Q: How does a small protein hold on to a surface where greasy side chains lie among charged ones and exposed backbone? The target is a molybdenum cofactor biosynthesis protein from an unclassified Chloroflexota bacterium, possibly just one domain of it.

Target sequence: MINLTASILTISDRSYAGTRPDSAGPKIIELLKTKNIAIINYAIVPDEIDLITKKLSEWINEGSSRIIFTTGGTGFAPRDNTPEATKLVIEKETPGISEYIRKKSAEITPHAILSRGISGISKTTLIINLPGSPKAACESIEFIINVLPHAVELIMEDSNSEKNH

The starting design, an 85-residue minibinder: MLDMVEKAIQLALEEGEGYAGFAFHVLRRYALKHGDEEGLRLADEAKRLAQKALAGEISEEEFRRRMEEYLRRYREYKERVERAQ

The two are predicted to dock like this:
Amino acid sequence: MINLTASILTISDRSYAGTRPDSAGPKIIELLKTKNIAIINYAIVPDEIDLITKKLSEWINEGSSRIIFTTGGTGFAPRDNTPEATKLVIEKETPGISEYIRKKSAEITPHAILSRGISGISKTTLIINLPGSPKAACESIEFIINVLPHAVELIMEDSNSEKNH
Amino acid sequence: MLDMVEKAIQLALEEGEGYAGFAFHVLRRYALKHGDEEGLRLADEAKRLAQKALAGEISEEEFRRRMEEYLRRYREYKERVERAQ
Repeated sequence: MINLTASILTISDRSYAGTRPDSAGPKIIELLKTKNIAIINYAIVPDEIDLITKKLSEWINEGSSRIIFTTGGTGFAPRDNTPEATKLVIEKETPGISEYIRKKSAEITPHAILSRGISGISKTTLIINLPGSPKAACESIEFIINVLPHAVELIMEDSNSEKNH
Repeated sequence: MLDMVEKAIQLALEEGEGYAGFAFHVLRRYALKHGDEEGLRLADEAKRLAQKALAGEISEEEFRRRMEEYLRRYREYKERVERAQ
């Protein structure tokens, strides 16, 4: 089994400014550690598309993270632009992941259908948008955790096939 | 910002080591804004401790011990900075 590595990006104007603690990022980190997933990076950026895309691209190009989880910026507020920023960096959409998260979350609360989160692949990295609340973000990970090792295997297998050719 | 850093350090001790990364983020932003080189060194220490904990290179007990020492040093720093204002 491939060792899973992840990076966590919190998107929040107030946490970036230091006026509100980031609870989502730390809770995600603690959960991933219980799943034996190594954490490579953690960062906070404001709700600005340029800064979100810059950070995502930086970590994608670094190539140390198989998965990037984002938290925040997936709702209907004017500055909620994480899906739009994510779309700018992905090469292949993976809509089944985000659809499943939304489906399972909707079984807990109908408000889950208001999430605009997406997921996709860029180079050898899988990017997954999570809700901003710590509880919802951790629940989302629990819904999909069992398929992530295989998803990463498939992404890495395709990349290796191209190099070998 | 200085009070938020202290709260983040306390949360790292009470709720989980992931909060050390947030403490680093806030302190670094403060230190850069004010040209505070001591603050930058303290922020780098929190970053390194957080990275070791996240990588599993130190136990939870060792993390707590080092973070308690860090909190003491941070409070001394905070008092010096606040007195100078």

A: It has to cover the nonpolar patches while giving polar groups suitable partners, across a site made of helix, loop and strand. All structures and binding effects here are computed, not measured. Each candidate carries one swap and is compared with the reference, the best design so far.

Q: Binder H25, in helix 2, hydrogen-bonds to the backbone of target Y16 and rests against Y16 and I44. Would H25E tighten or loosen the grip?

A: Loosen it, the prediction says. No reliable binding pose emerges. Glutamate probably suffers from placing a charge beside nonpolar groups, and it cannot normally donate a hydrogen bond.

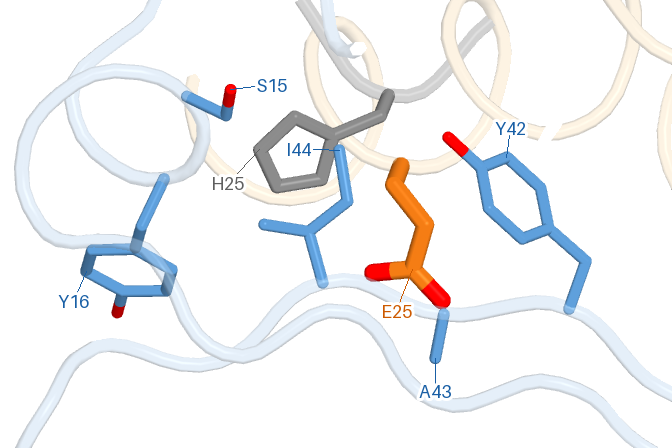
H25E near target Y16 and I44, with the old side chain gray, the new one orange and target residues blue. In every panel, a dashed line is a polar contact in that particular model; a bond that most other predictions lack is treated as absent in the text.

Q: Binder M4, in helix 1, lies against target loop residues R20 and P21. How would you describe the impact of M4L?

A: Negative, by prediction. The complex becomes uncertain. Both side chains are nonpolar, so shape may matter, but the contacts offer no firm explanation.

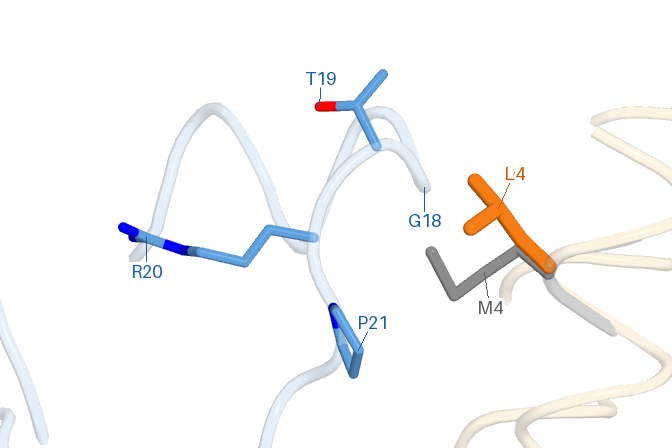
M4L laid onto the earlier pose, beside target R20 and P21.

Q: Binder F22, in helix 2, sits among target S15, P21, D22 and I44. Should F22Y go into the affinity-maturation round?

A: No; it is predicted to undermine binding, and the binder finds no dependable placement. The added hydroxyl may be crowded or buried without a partner.

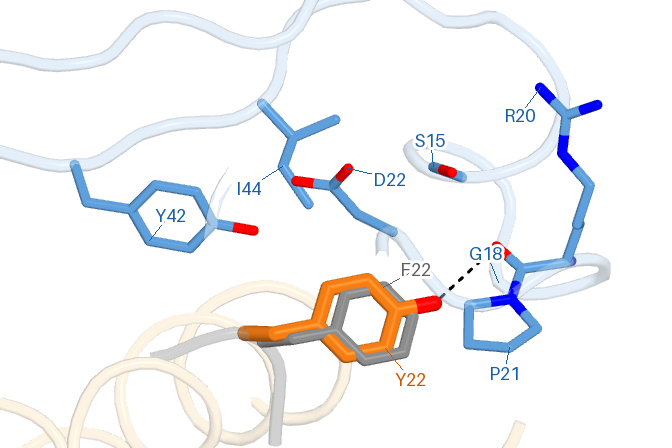
F22Y among target S15, P21, D22 and I44.

Q: Binder E17, in helix 2, has a salt bridge to target K33 and a backbone hydrogen bond with target E30. Does E17K strengthen or weaken the hold?

A: Weaken it, in the model, which settles on no clear pose. Reversing the charge presumably turns attraction to target K33 into repulsion.

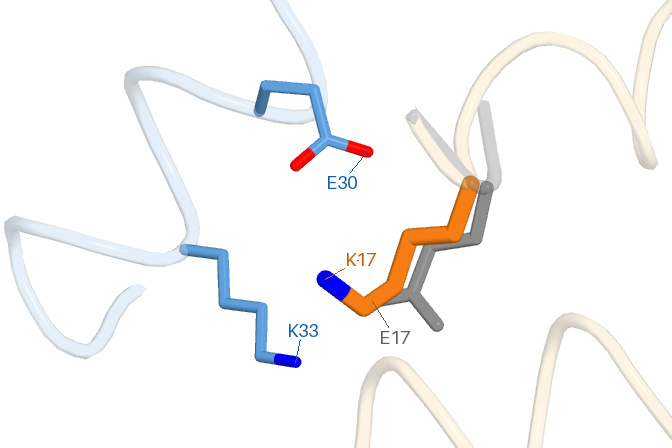
E17K beside target E30 and K33.

Q: What impact does E17R have on that same glutamate's pairing with target K33, and on binding?

A: The predicted impact is negative, with no trustworthy arrangement of the chains. Arginine offers more hydrogen bond donors than lysine, but likely faces the same repulsion.

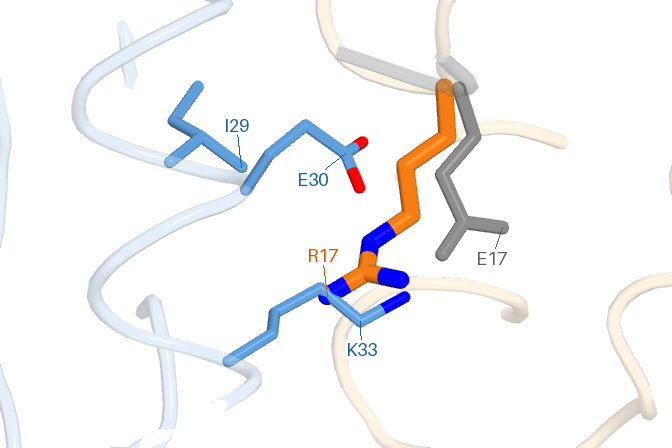
E17R laid onto the earlier pose, near target E30 and K33.

Q: Binder Y19, in helix 2, covers target S23 and P26. Does Y19L belong in the maturation round?

A: No; binding is expected to suffer, and the docking is left in doubt. Aromatic faces stack well on proline, and leucine probably covers this patch less well.

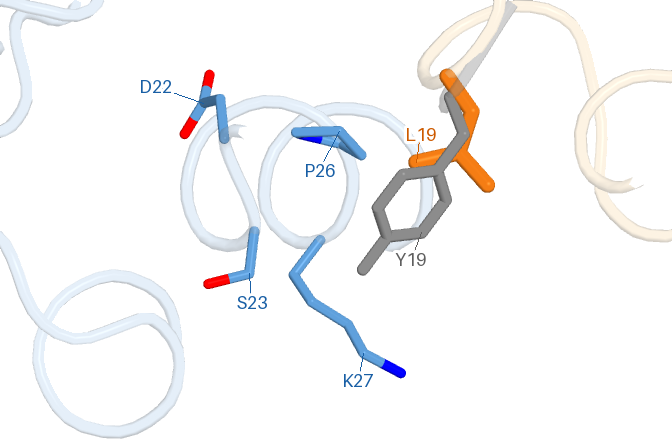
Y19L near target S23 and P26.

Q: Binder G21, in helix 2, only grazes Y42 on the target's strand. Would G21L tighten or loosen the grip?

A: Tighten it greatly, by prediction, so this becomes the reference. Leucine now presses against target Y42. Binder H25 also shifts, leaving target Y16 to hydrogen-bond with the Y42 backbone and lie against Y42 and A43. Leucine likely fills an empty space, and it suits a helix better than glycine does.

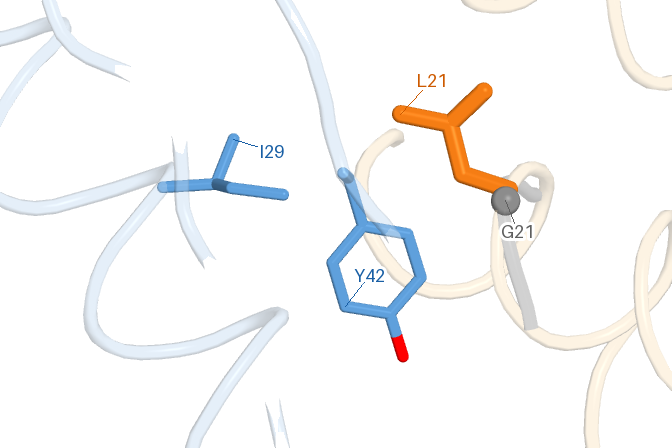
G21L beside target I29 and Y42.

Q: With G21L in place, binder M4 contacts target G18, T19, R20 and P21. How would you describe the effect of M4I?

A: Negligible, according to the model, so methionine stays. Isoleucine loses target R20 but keeps the other contacts, which apparently suffices. Leucine was tried on a different reference, so the two are not directly comparable.

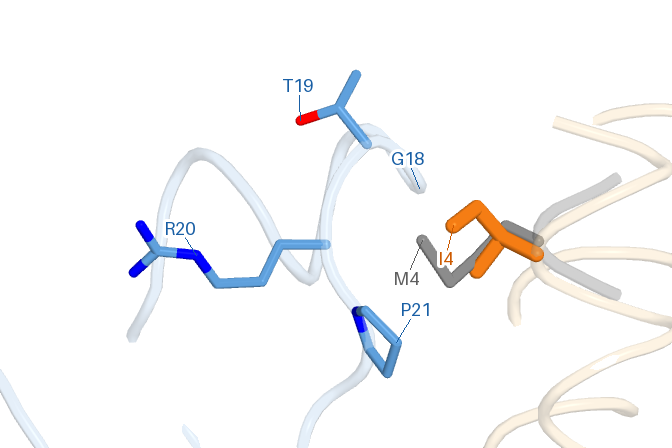
M4I against target G18, T19, R20 and P21.

Q: Binder Y19 still lies on target S23 and P26. Should Y19W go forward?

A: Yes; it is predicted to boost binding, and joins G21L in the reference. Tryptophan keeps those contacts and reaches target P21 and D22, while binder E60, in helix 4, gains a salt bridge to target K33. Together with the leucine result, this suggests the patch rewards a broad aromatic face.

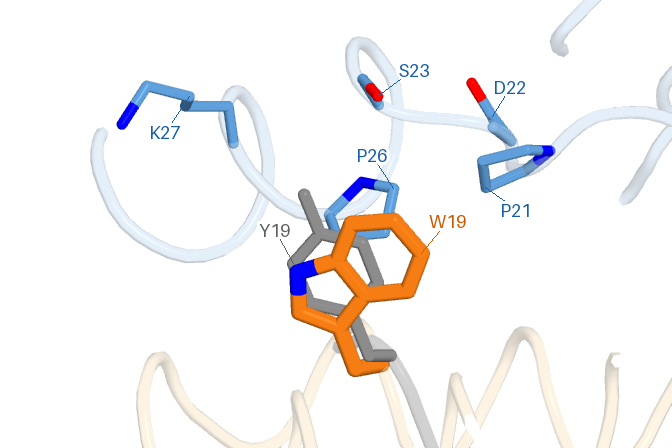
Y19W over target P21, D22, S23 and P26.

Q: Binder E17 now pairs with target K33 while sitting near the like charge of target E30. Does E17D firm up or relax the grip?

A: Relax it considerably, the model predicts. Aspartate keeps both the salt bridge and the nearby like charge, and adds a backbone hydrogen bond with target E30, but binder E60 loses its bridge to K33. The shorter side chain may disturb that shared arrangement, so charge alone seems insufficient.

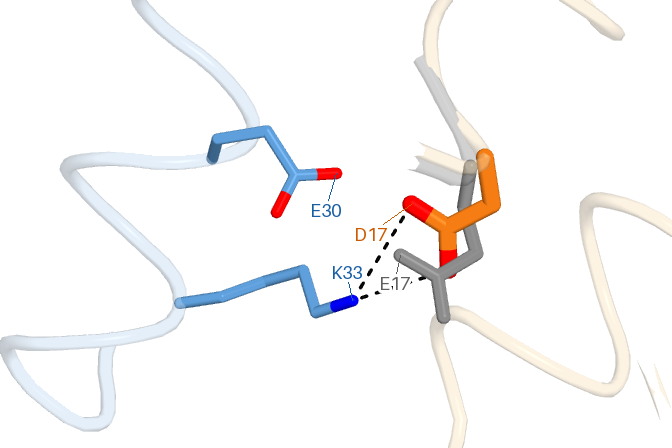
E17D beside target E30 and K33.

Q: Binder R83, in helix 4, has no lasting contact with the target. What is the impact of R83A?

A: Negligible in the prediction, and the reference is unchanged. Alanine makes no steady contact either, as expected away from the interface. Binder L54 picks up target I39, without evident benefit.

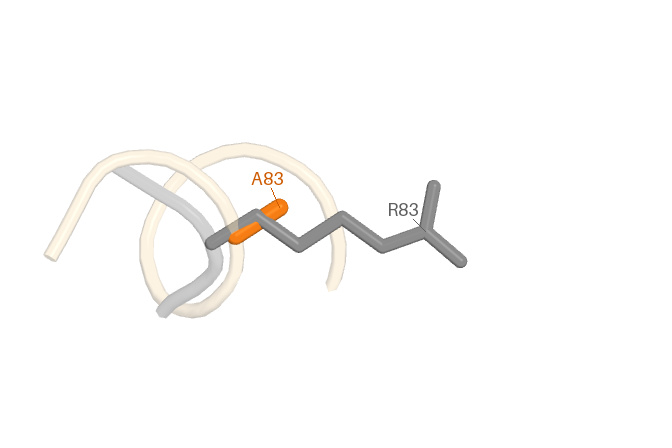
R83A, with no target residue close enough to draw.

Q: Binder G18, in helix 2, just brushes target P26 and I29. Should G18F enter the maturation round?

A: No; predicted binding falls sharply, and no convincing complex forms. The binder probably passes too close to the target's helix here to admit a ring.

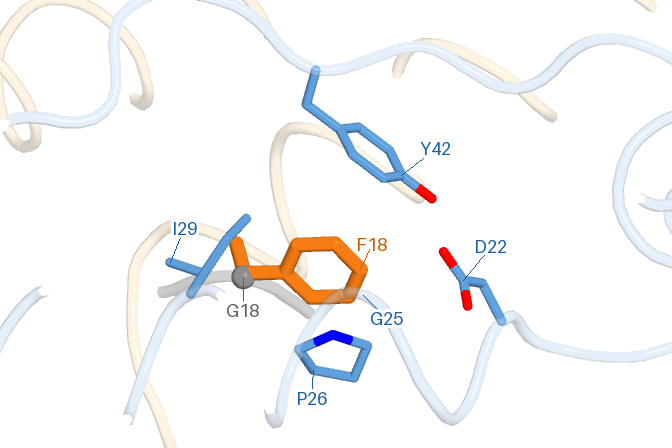
G18F near target P26 and I29.

Q: Binder L54, in helix 3, leans on target I29. Would L54W tighten or loosen the hold?

A: Loosen it badly, by prediction. The model cannot place the binder with any assurance. Tryptophan may be too bulky for a spot that leucine fits.

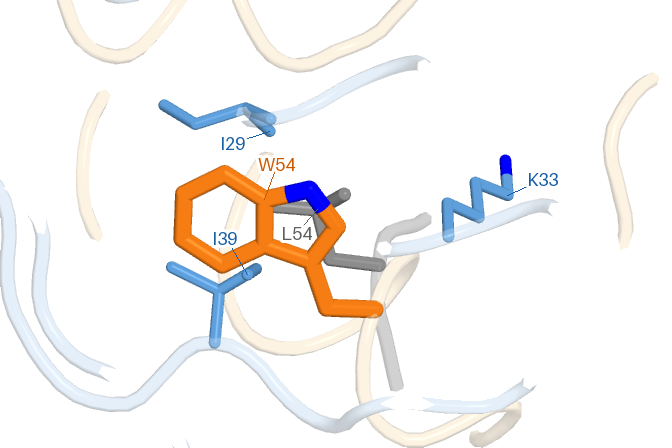
L54W near target I29, K33 and I39.

Q: Binder F22 now nestles against target P21, D22 and I44. How would you describe the impact of F22E?

A: Strongly negative, in computed terms, with the pose unresolved. Glutamate gives up the ring and likely brings a negative charge near target D22. As tyrosine also fared poorly, this position appears to want a wholly nonpolar side chain.

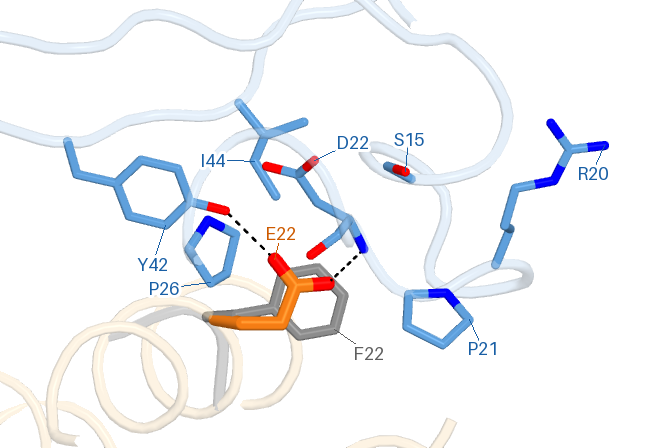
F22E among target P21, D22 and I44.

Q: Take binder G18 again, with its light touch on target P26 and I29. Is G18V worth carrying forward?

A: No; it is predicted to undermine binding severely. Valine does settle against both residues, and binder L54 reaches target K33, but binder W19 loses target S23 and binder E60 loses its salt bridge. Even this modest side chain seems to nudge the partners out of alignment, so a new contact need not be a gain.

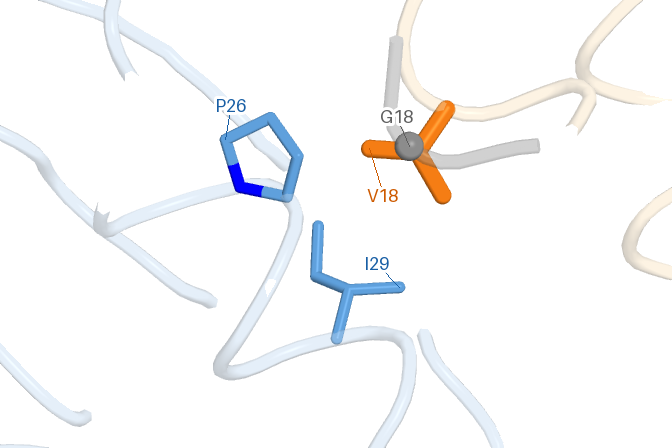
G18V against target P26 and I29.

Q: Binder H25 now hydrogen-bonds to the backbone of target Y42 and touches Y42 and A43. Would H25Y tighten or loosen the grip?

A: Loosen it a great deal, the prediction says. Tyrosine lies on target A43 and I44 and bonds to the I44 backbone instead, while binder M4 loses target G18. The longer side chain probably shifts the fit along the strand. Neither it nor glutamate seems to match histidine's compact, hydrogen-bonding ring.

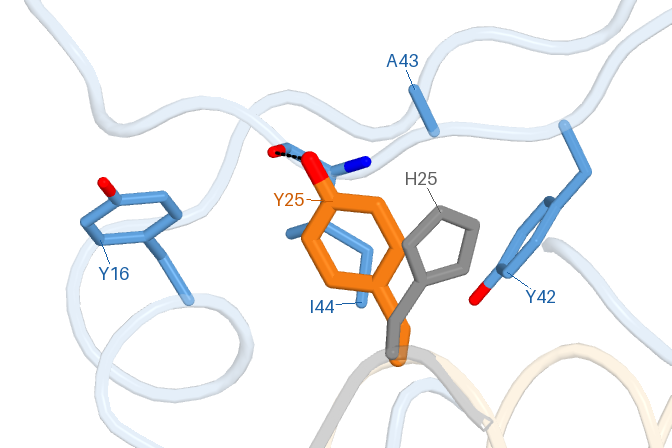
H25Y beside target Y42, A43 and I44.

Q: Binder L54 still rests on target I29. What is the impact of L54R?

A: Strongly negative, by prediction, and the binding mode is uncertain. Arginine puts a charge by a nonpolar partner and may repel target K33. Like tryptophan, it is also larger than leucine.

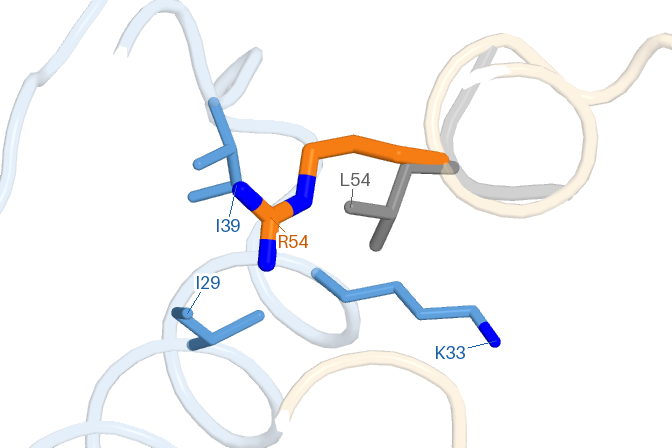
L54R laid onto the earlier pose, near target I29, K33 and I39.

Q: Binder R29, in helix 2, lies along target Y16 and hydrogen-bonds to its backbone. Should R29W go into the maturation round?

A: No; binding is expected to drop steeply, and no credible pose remains. Rigid tryptophan probably cannot both lie against the tyrosine and reach its backbone as arginine does.

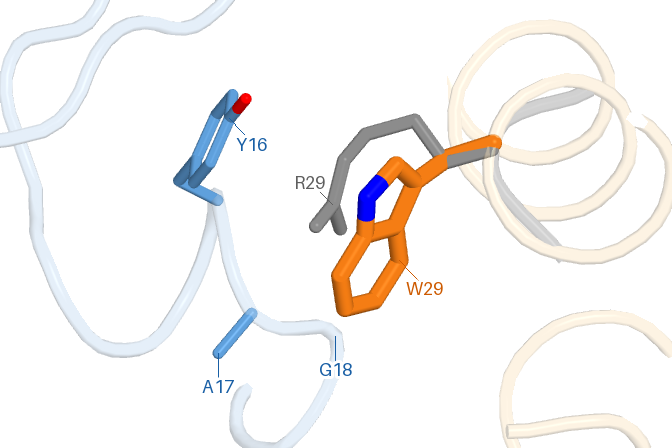
R29W laid onto the earlier pose, near target Y16, A17 and G18.

Q: Which design comes out best overall?

A: The one carrying G21L and Y19W, with a confidently modelled interface and far better predicted binding than the start.

Its sequence: MLDMVEKAIQLALEEGEGWALFAFHVLRRYALKHGDEEGLRLADEAKRLAQKALAGEISEEEFRRRMEEYLRRYREYKERVERAQ

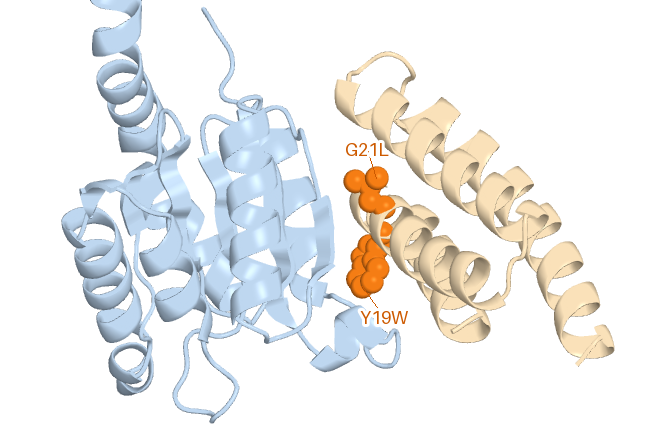
The whole final complex, with the target pale blue, the binder pale orange and the side chains that differ from the start as orange spheres.

Q: What does this target want from a binder?

A: The predictions favor an interface carried mainly by binder helix 2. They prefer leucine at 21 against target Y42, a broad aromatic at 19 over target P21 through P26, and phenylalanine at 22 against target P21, D22 and I44. Binder H25 and R29 combine packing with hydrogen bonds to the backbone of target Y42 and Y16, respectively, and binder E17 and E60 supply negative charge for target K33. Nonpolar support comes from binder L54 on target I29, and from binder V26 and methionine or isoleucine at 4 on the target's loop.

On the binder, the predictions argue against positive charge or a shorter acid at 17, polar groups at 22, glutamate or tyrosine at 25, tryptophan at 29 and bulkier residues at 54. They also distinguish two similar-looking glycines: position 21 has room for a leucine, while position 18 is best left as glycine.